The target is a DUF721 domain-containing protein from an Acidimicrobiia bacterium, and the sequence used here may be just one domain of it. The binding site is a helical surface on which a tryptophan and neighbouring leucines lie among polar and charged side chains.

Target sequence: MLRAMRGVDAAAMGGVFGTWDEAVGPAVAAHARPVRLDEGVLTVRVDDPSWATQMRLLEHDVRARVKAACGVDLVRVEVRVERADRRR

The starting design is an 80-residue minibinder: SNFTKEEAKALIELHIERYARSKREYKELERSGDKSKKTLKYMKELEKGMKDIKENLEGKFKENPEFKKHREKFEKIVAQ

Predicted structure:
Amino acid sequence: MLRAMRGVDAAAMGGVFGTWDEAVGPAVAAHARPVRLDEGVLTVRVDDPSWATQMRLLEHDVRARVKAACGVDLVRVEVRVERADRRR
Amino acid sequence: SNFTKEEAKALIELHIERYARSKREYKELERSGDKSKKTLKYMKELEKGMKDIKENLEGKFKENPEFKKHREKFEKIVAQ
Repeated sequence: MLRAMRGVDAAAMGGVFGTWDEAVGPAVAAHARPVRLDEGVLTVRVDDPSWATQMRLLEHDVRARVKAACGVDLVRVEVRVERADRRR
Repeated sequence: SNFTKEEAKALIELHIERYARSKREYKELERSGDKSKKTLKYMKELEKGMKDIKENLEGKFKENPEFKKHREKFEKIVAQ
């Protein structure tokens, strides 16, 4: 399963990027951006911990909306908060 | 932690849709009569998810009292 999804990841990422704003709506899209799709795991960057909380609560809805918009069946959505401190 | 009114509206709509979908799925599993450990565990996860969403929505309705129609829609879904 995961290896088969790897073979589709580049085309699937293009589909997710092209339909993201439609799938989640402009308000969410302004604060949450897909940045990577790897083996069915979509990494979404958010700019605020409050938005990270909301995106994690909505994980299953986001997966359903992405599948409806572009046919990609995500395994998981990982949320990464973008922070100014990058010295780690 | 600041949501604009448009952002709060969008989040409220998404959470209501998520709750409604979870409730439909839960009812479908109930009707199926499937009492396997796997299905019962999943049904408990659906219940927990619905509880978490409901608590988040109640907070948003307190912070955004102008969304009365959304609150009424949600209350009808909960009552089903």

All structures and outcomes here are computed, with binding judged from predicted complexes and not from measurement.

In the starting model, binder F3, in the N-terminal loop, rests against target S50, W51 and Q54. Helix 1 supplies most of the other contacts, running from binder E7, hydrogen-bonded to target H31, to binder R21, paired with target D61. From helix 2, binder N56 meets target L57 and binder K60 hydrogen-bonds to target Q54. Mutations always refer to the binder, and each mutant is built on the best design so far and compared with it.

In this model, F3Y+L11F appears to leave the binder far worse at binding the target. Binder F3 and L11 both lie against target W51 and Q54 beforehand, and the mutant has no reliable predicted pose. Both side chains grow, so crowding around the tryptophan is a reasonable guess, but this pair cannot show which mutation is responsible. The starting design is kept.

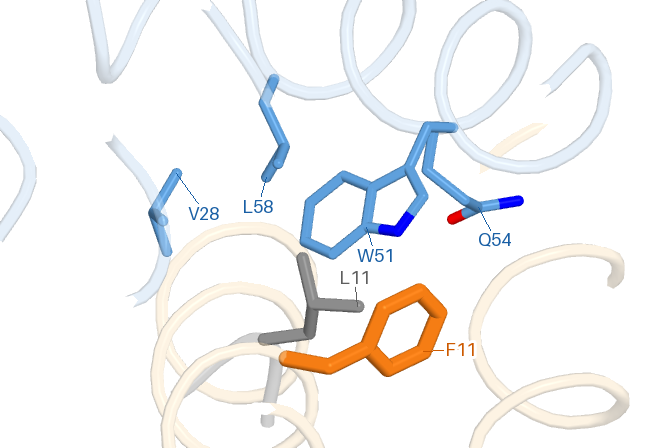
L11F beside target V28, W51, Q54 and L58, with the old side chain in gray, the new one in orange and target residues in blue. Each close-up shows one of several predicted models, with close polar atoms joined by dashes; the description keeps to bonds found in a majority of the models.

F3L+D52W likely loses on binding by a wide margin. Leucine removes the aromatic ring that the binder's loop lays against target S50, W51 and Q54, while tryptophan adds bulk at a helix 2 position that only grazes target L57. The model cannot place this mutant with confidence. Either change could be at fault, and neither is kept.

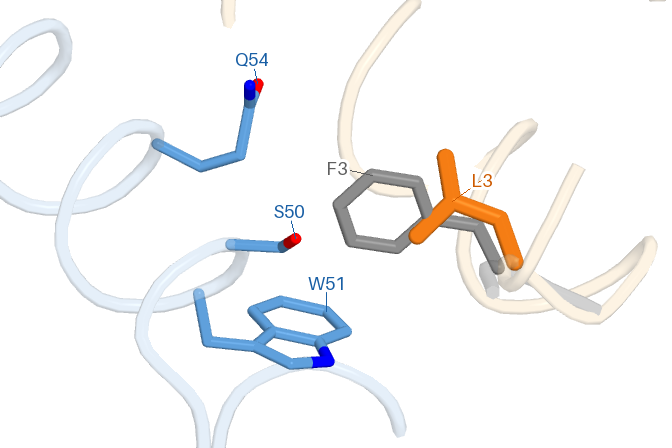
F3L near target S50, W51 and Q54, with the mutant superimposed on the earlier design's pose.

With L11R+R18Y in place, the binder plausibly binds the target much worse. Arginine brings a charge into the leucine's contact with target W51 and Q54, and tyrosine replaces the flexible arginine lying along target H60. No dependable pose emerges. Burying a charge is generally costly, which makes L11R a suspect, although it is not tested alone. Both mutations are dropped.

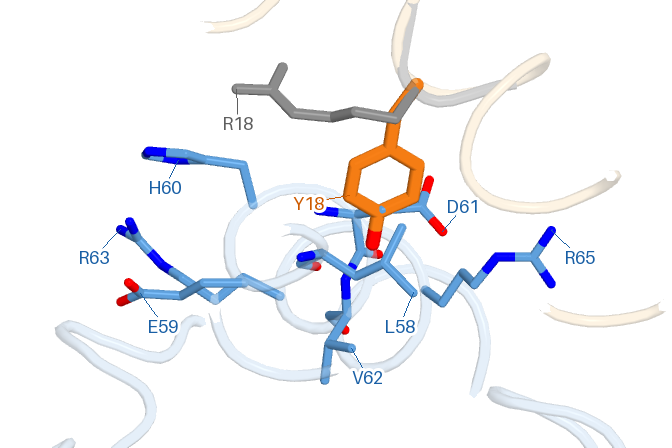
R18Y near target L58, H60, D61 and R65, overlaid on the earlier design's pose.

R21E+K60E yields a binder predicted to grip the target about as firmly as the best design so far. At binder position 21, a salt bridge with target D61 gives way to two negative charges close together. Binder position 60 loses its hydrogen bond to target Q54, but binder N56 forms one in its place, and binder L14 slips away from target R65. Gains and losses may cancel, or the original polar contacts may be worth little. The starting design stays.

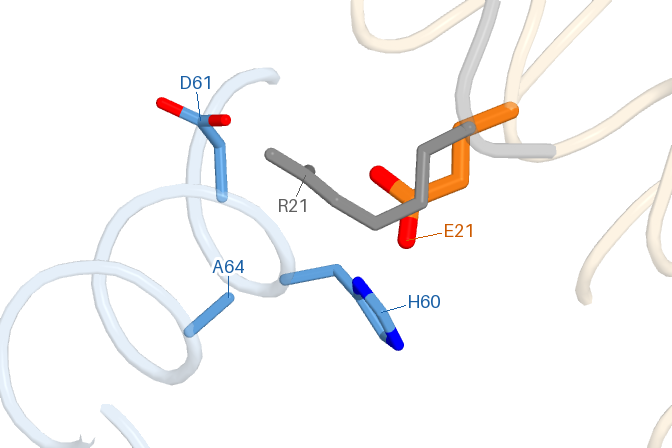
R21E alongside target H60, D61 and A64.

With K60M, binding is expected to increase. The lysine's hydrogen bond to target Q54 disappears, the methionine only brushes that residue, and binder N56 again becomes the glutamine's partner. An uncharged side chain may sit more comfortably at this edge of the interface. The new N56 bond is not a full explanation, since the previous mutant has it too and only ties. K60M is carried forward.

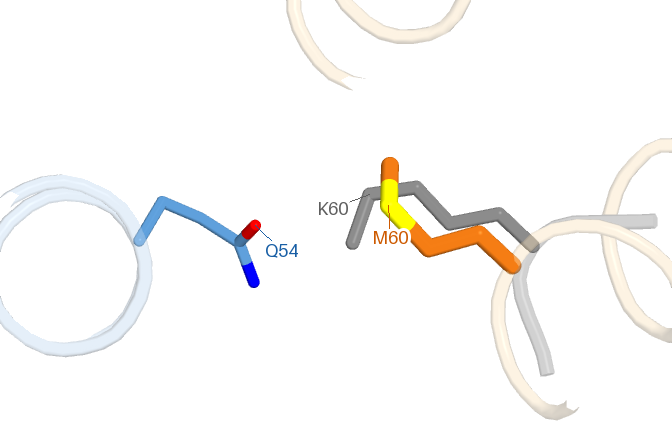
K60M next to target Q54.

If L14K+R21K is engineered into this binder, the target is predicted to find it a far looser partner. Binder L14 had been nestled against target L58 and R65, and binder R21 had paired with target D61, but the mutant lacks a trustworthy pose. R21K preserves the charge, whereas L14K puts a positive group beside a leucine and an arginine, so L14K looks the likelier cause. The K60M design is retained.

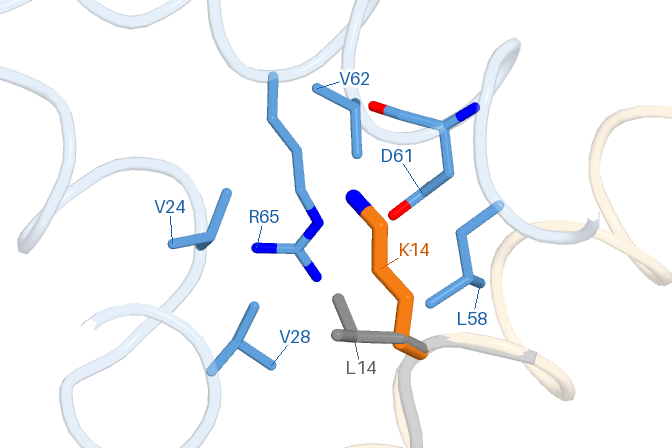
L14K among target V24, V28, L58, D61 and R65, shown on the earlier design's pose.

L14E alone appears in the model to leave the binder much worse at binding. A glutamate could in principle pair with target R65, yet the leucine's contacts with target L58 and R65 give way to no convincing pose at all. Together with the lysine result, this suggests that binder position 14 needs a nonpolar side chain and tolerates neither charge. The mutation is discarded.

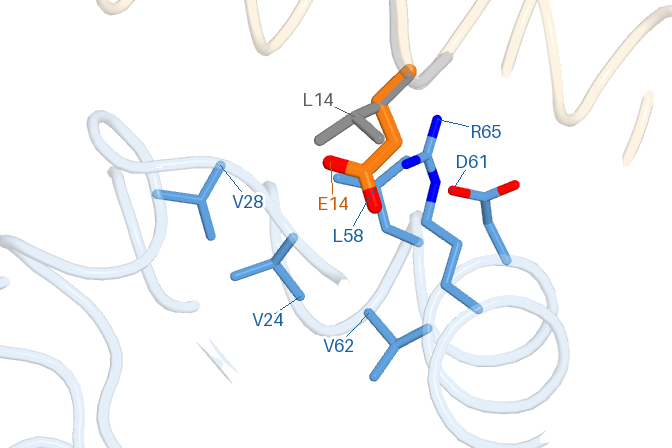
L14E among target V24, V28, L58, D61 and R65, superimposed on the earlier design's pose.

Against the best design so far, N2H+D52Y likely loses on binding. Binder N2, in the loop, sits against target S50 and hydrogen-bonds to it, while the histidine makes no lasting contact. Tyrosine at binder position 52 skims target L57 just as the aspartate did, and binder R18 loses a hydrogen bond to the backbone of that leucine. The mutant seems to give up polar contacts for nothing in return, and it is not kept.

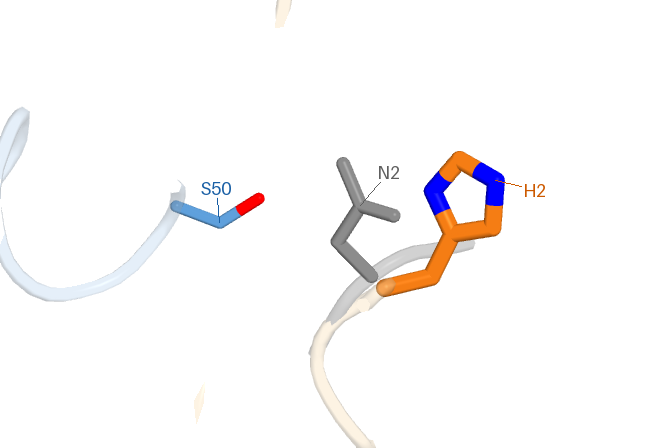
N2H beside target S50.

With L14M+H15L, the binder plausibly binds the target far better. Methionine keeps the contacts of binder position 14 with target L58 and R65. Leucine at position 15 stays against target L57 and L58 but gives up the histidine's hydrogen bond to target Q54. Binder R18 also loses its contact with target D61 and its bond to the L57 backbone. A better nonpolar fit around the target's leucines probably outweighs these losses, though the gain cannot be divided between the mutations. Both are carried forward.

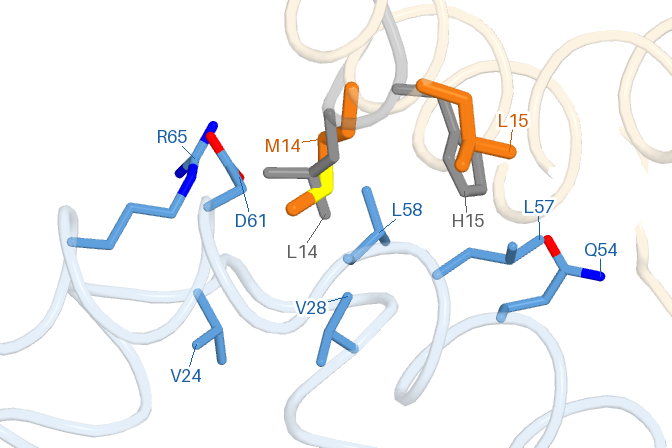
L14M+H15L with target V24, V28, Q54, L57, L58, D61 and R65.

L15F yields a binder expected to grip the target much less firmly. The phenylalanine still meets target L57 and L58 and reaches Q54 as well, so the contacts alone do not explain the drop. Its large, rigid ring may fit this spot less well than leucine or the smaller histidine. Leucine stays at binder position 15.

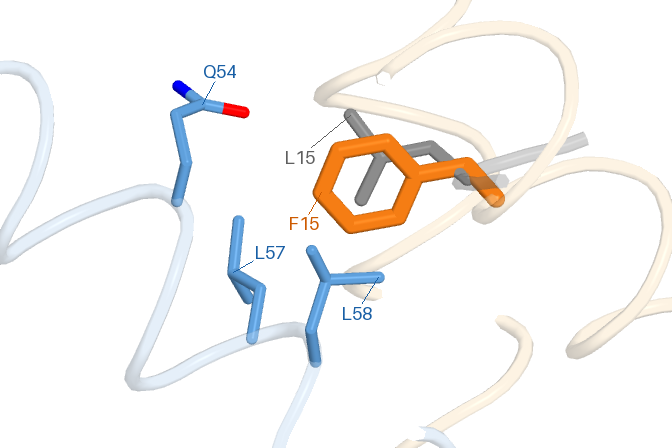
L15F against target Q54, L57 and L58.

With A10V+G49H, binding is expected to rise above that of the best design so far. In helix 1, valine settles against target A27, which the alanine hardly reached. In helix 2, histidine replaces a glycine that had no stable contact, leaning on target L57 and hydrogen-bonding to its backbone. Binder E17 also ceases to sit close to the like-charged target D61. Both mutations seem to fill unused space, and either could account for the gain. The pair is carried forward.

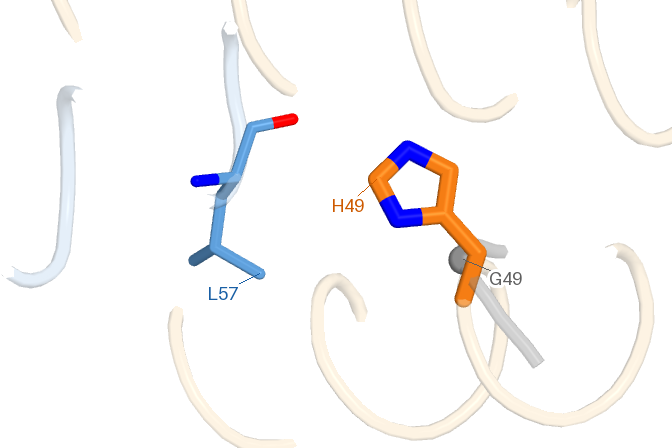
G49H next to target L57.

If L15M+N56G is introduced, the target is predicted to find the binder a much looser partner. Methionine alters the side chain facing target L57 and L58. Glycine removes binder N56's hydrogen bond to target Q54 and its contact with L57, and may also destabilize helix 2. The model finds no reliable pose, so the two effects cannot be separated. Neither mutation is kept.

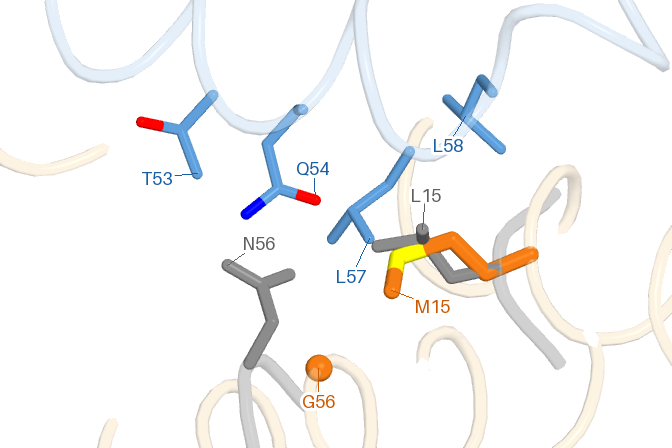
L15M+N56G with target T53, Q54, L57 and L58.

In the model, I53L+M60A appears to leave the binder far worse at binding. Leucine at binder position 53 makes fuller contact with target L57 than the isoleucine did, while alanine at position 60 loses the methionine's light touch on target Q54. Meanwhile, the hydrogen bonds from binder H49 to the target L57 backbone and from binder N56 to target Q54 both vanish. These marginal positions may help to seat helix 2, though which one matters is unresolved. The best design so far is unchanged.

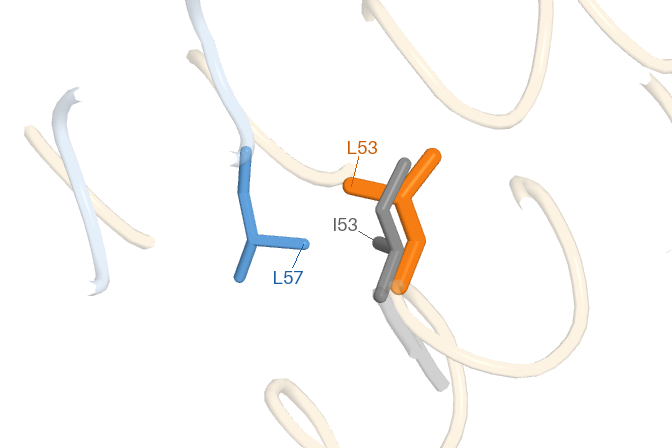
I53L beside target L57.

L11A+L15F likely loses heavily on binding. Alanine removes most of the side chain that lies against target W51 and Q54, and phenylalanine again replaces the leucine facing target L57 and L58. The mutant cannot be confidently placed. L15F is already predicted to be very harmful alone, so this says little about L11A itself. Both binder leucines are retained.

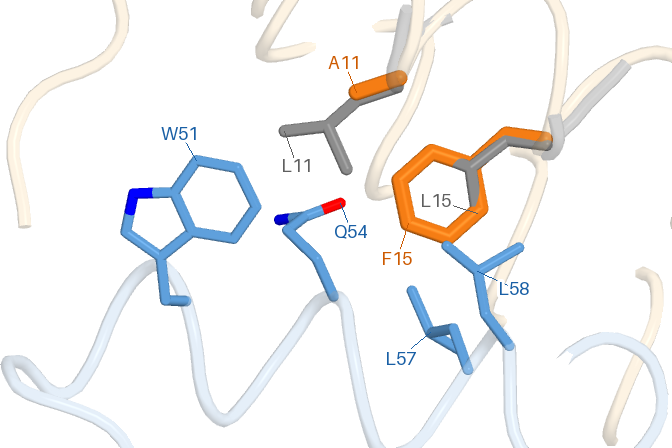
L11A+L15F near target W51, Q54, L57 and L58, overlaid on the earlier design's pose.

With F3Y alone, the binder plausibly binds the target about the same. Tyrosine keeps the phenylalanine's contacts with target S50, W51 and Q54, and adds hydrogen bonds to Q54 and the S50 backbone. These bring no evident gain, perhaps because they only replace bonds to water. The tie points to L11F as the problem in the first mutant, although the rest of the binder has changed since then. F3 is kept.

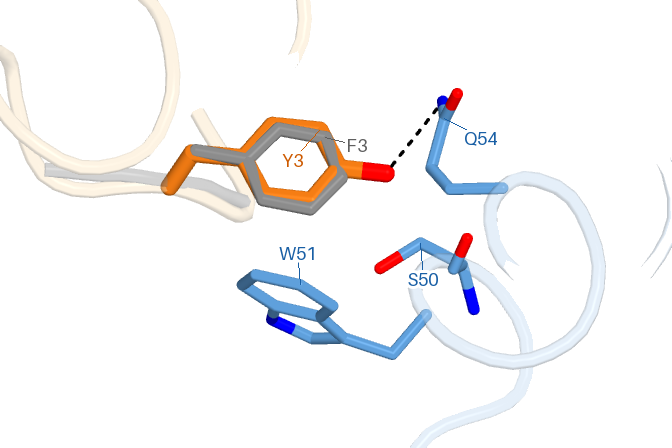
F3Y against target S50, W51 and Q54.

R18I+I53M yields a binder predicted to grip the target less firmly. Isoleucine at binder position 18 trades the arginine's contact with target H60 for contacts with L58 and D61, and methionine at position 53 remains only lightly in touch with target L57. Binder R21 regains a salt bridge with target D61, which does not make up the difference. Losing H60, or placing a nonpolar group beside an aspartate, may be the cost, but I53M cannot be ruled out. Neither mutation is kept.

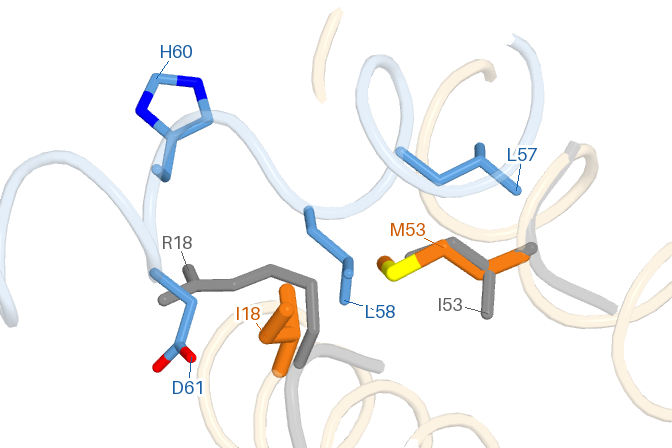
R18I+I53M with target L57, L58, H60 and D61.

The best design overall carries A10V+L14M+H15L+G49H+K60M. It has a confidently modelled interface and is predicted to bind far better than the starting design.

Final sequence: SNFTKEEAKVLIEMLIERYARSKREYKELERSGDKSKKTLKYMKELEKHMKDIKENLEGMFKENPEFKKHREKFEKIVAQ

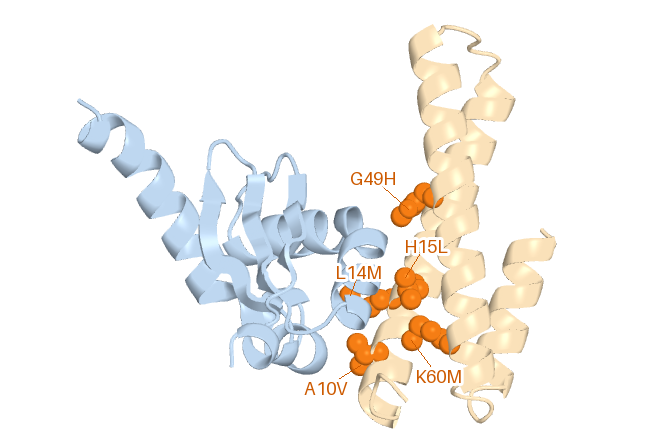
The whole final complex, with the target in pale blue, the binder in pale orange and the side chains that differ from the start as orange spheres.

For this target, the predictions favor a well-fitted nonpolar face on helix 1: leucine at binder position 11 against target W51 and Q54, methionine at 14 against L58 and R65, and leucine at 15 against L57 and L58. An aromatic residue at binder position 3, either phenylalanine or tyrosine, suits the surface around target W51, and valine at 10 reaches target A27. Around this core, the favored design keeps hydrogen bonds from binder N2 to target S50, E7 to H31, H49 to the L57 backbone and N56 to Q54. It also has binder R18 along target H60, isoleucine at 53 and methionine in place of lysine at 60.

The predictions argue against charge at binder position 14 and phenylalanine at 15. Less certainly, because those mutations come in pairs, they argue against replacing L11 or disturbing the helix 2 residues that face target Q54 and L57. Extra hydrogen bonds and salt bridges do not reliably improve predicted binding, and the fit against the target's tryptophan and leucines appears to matter more.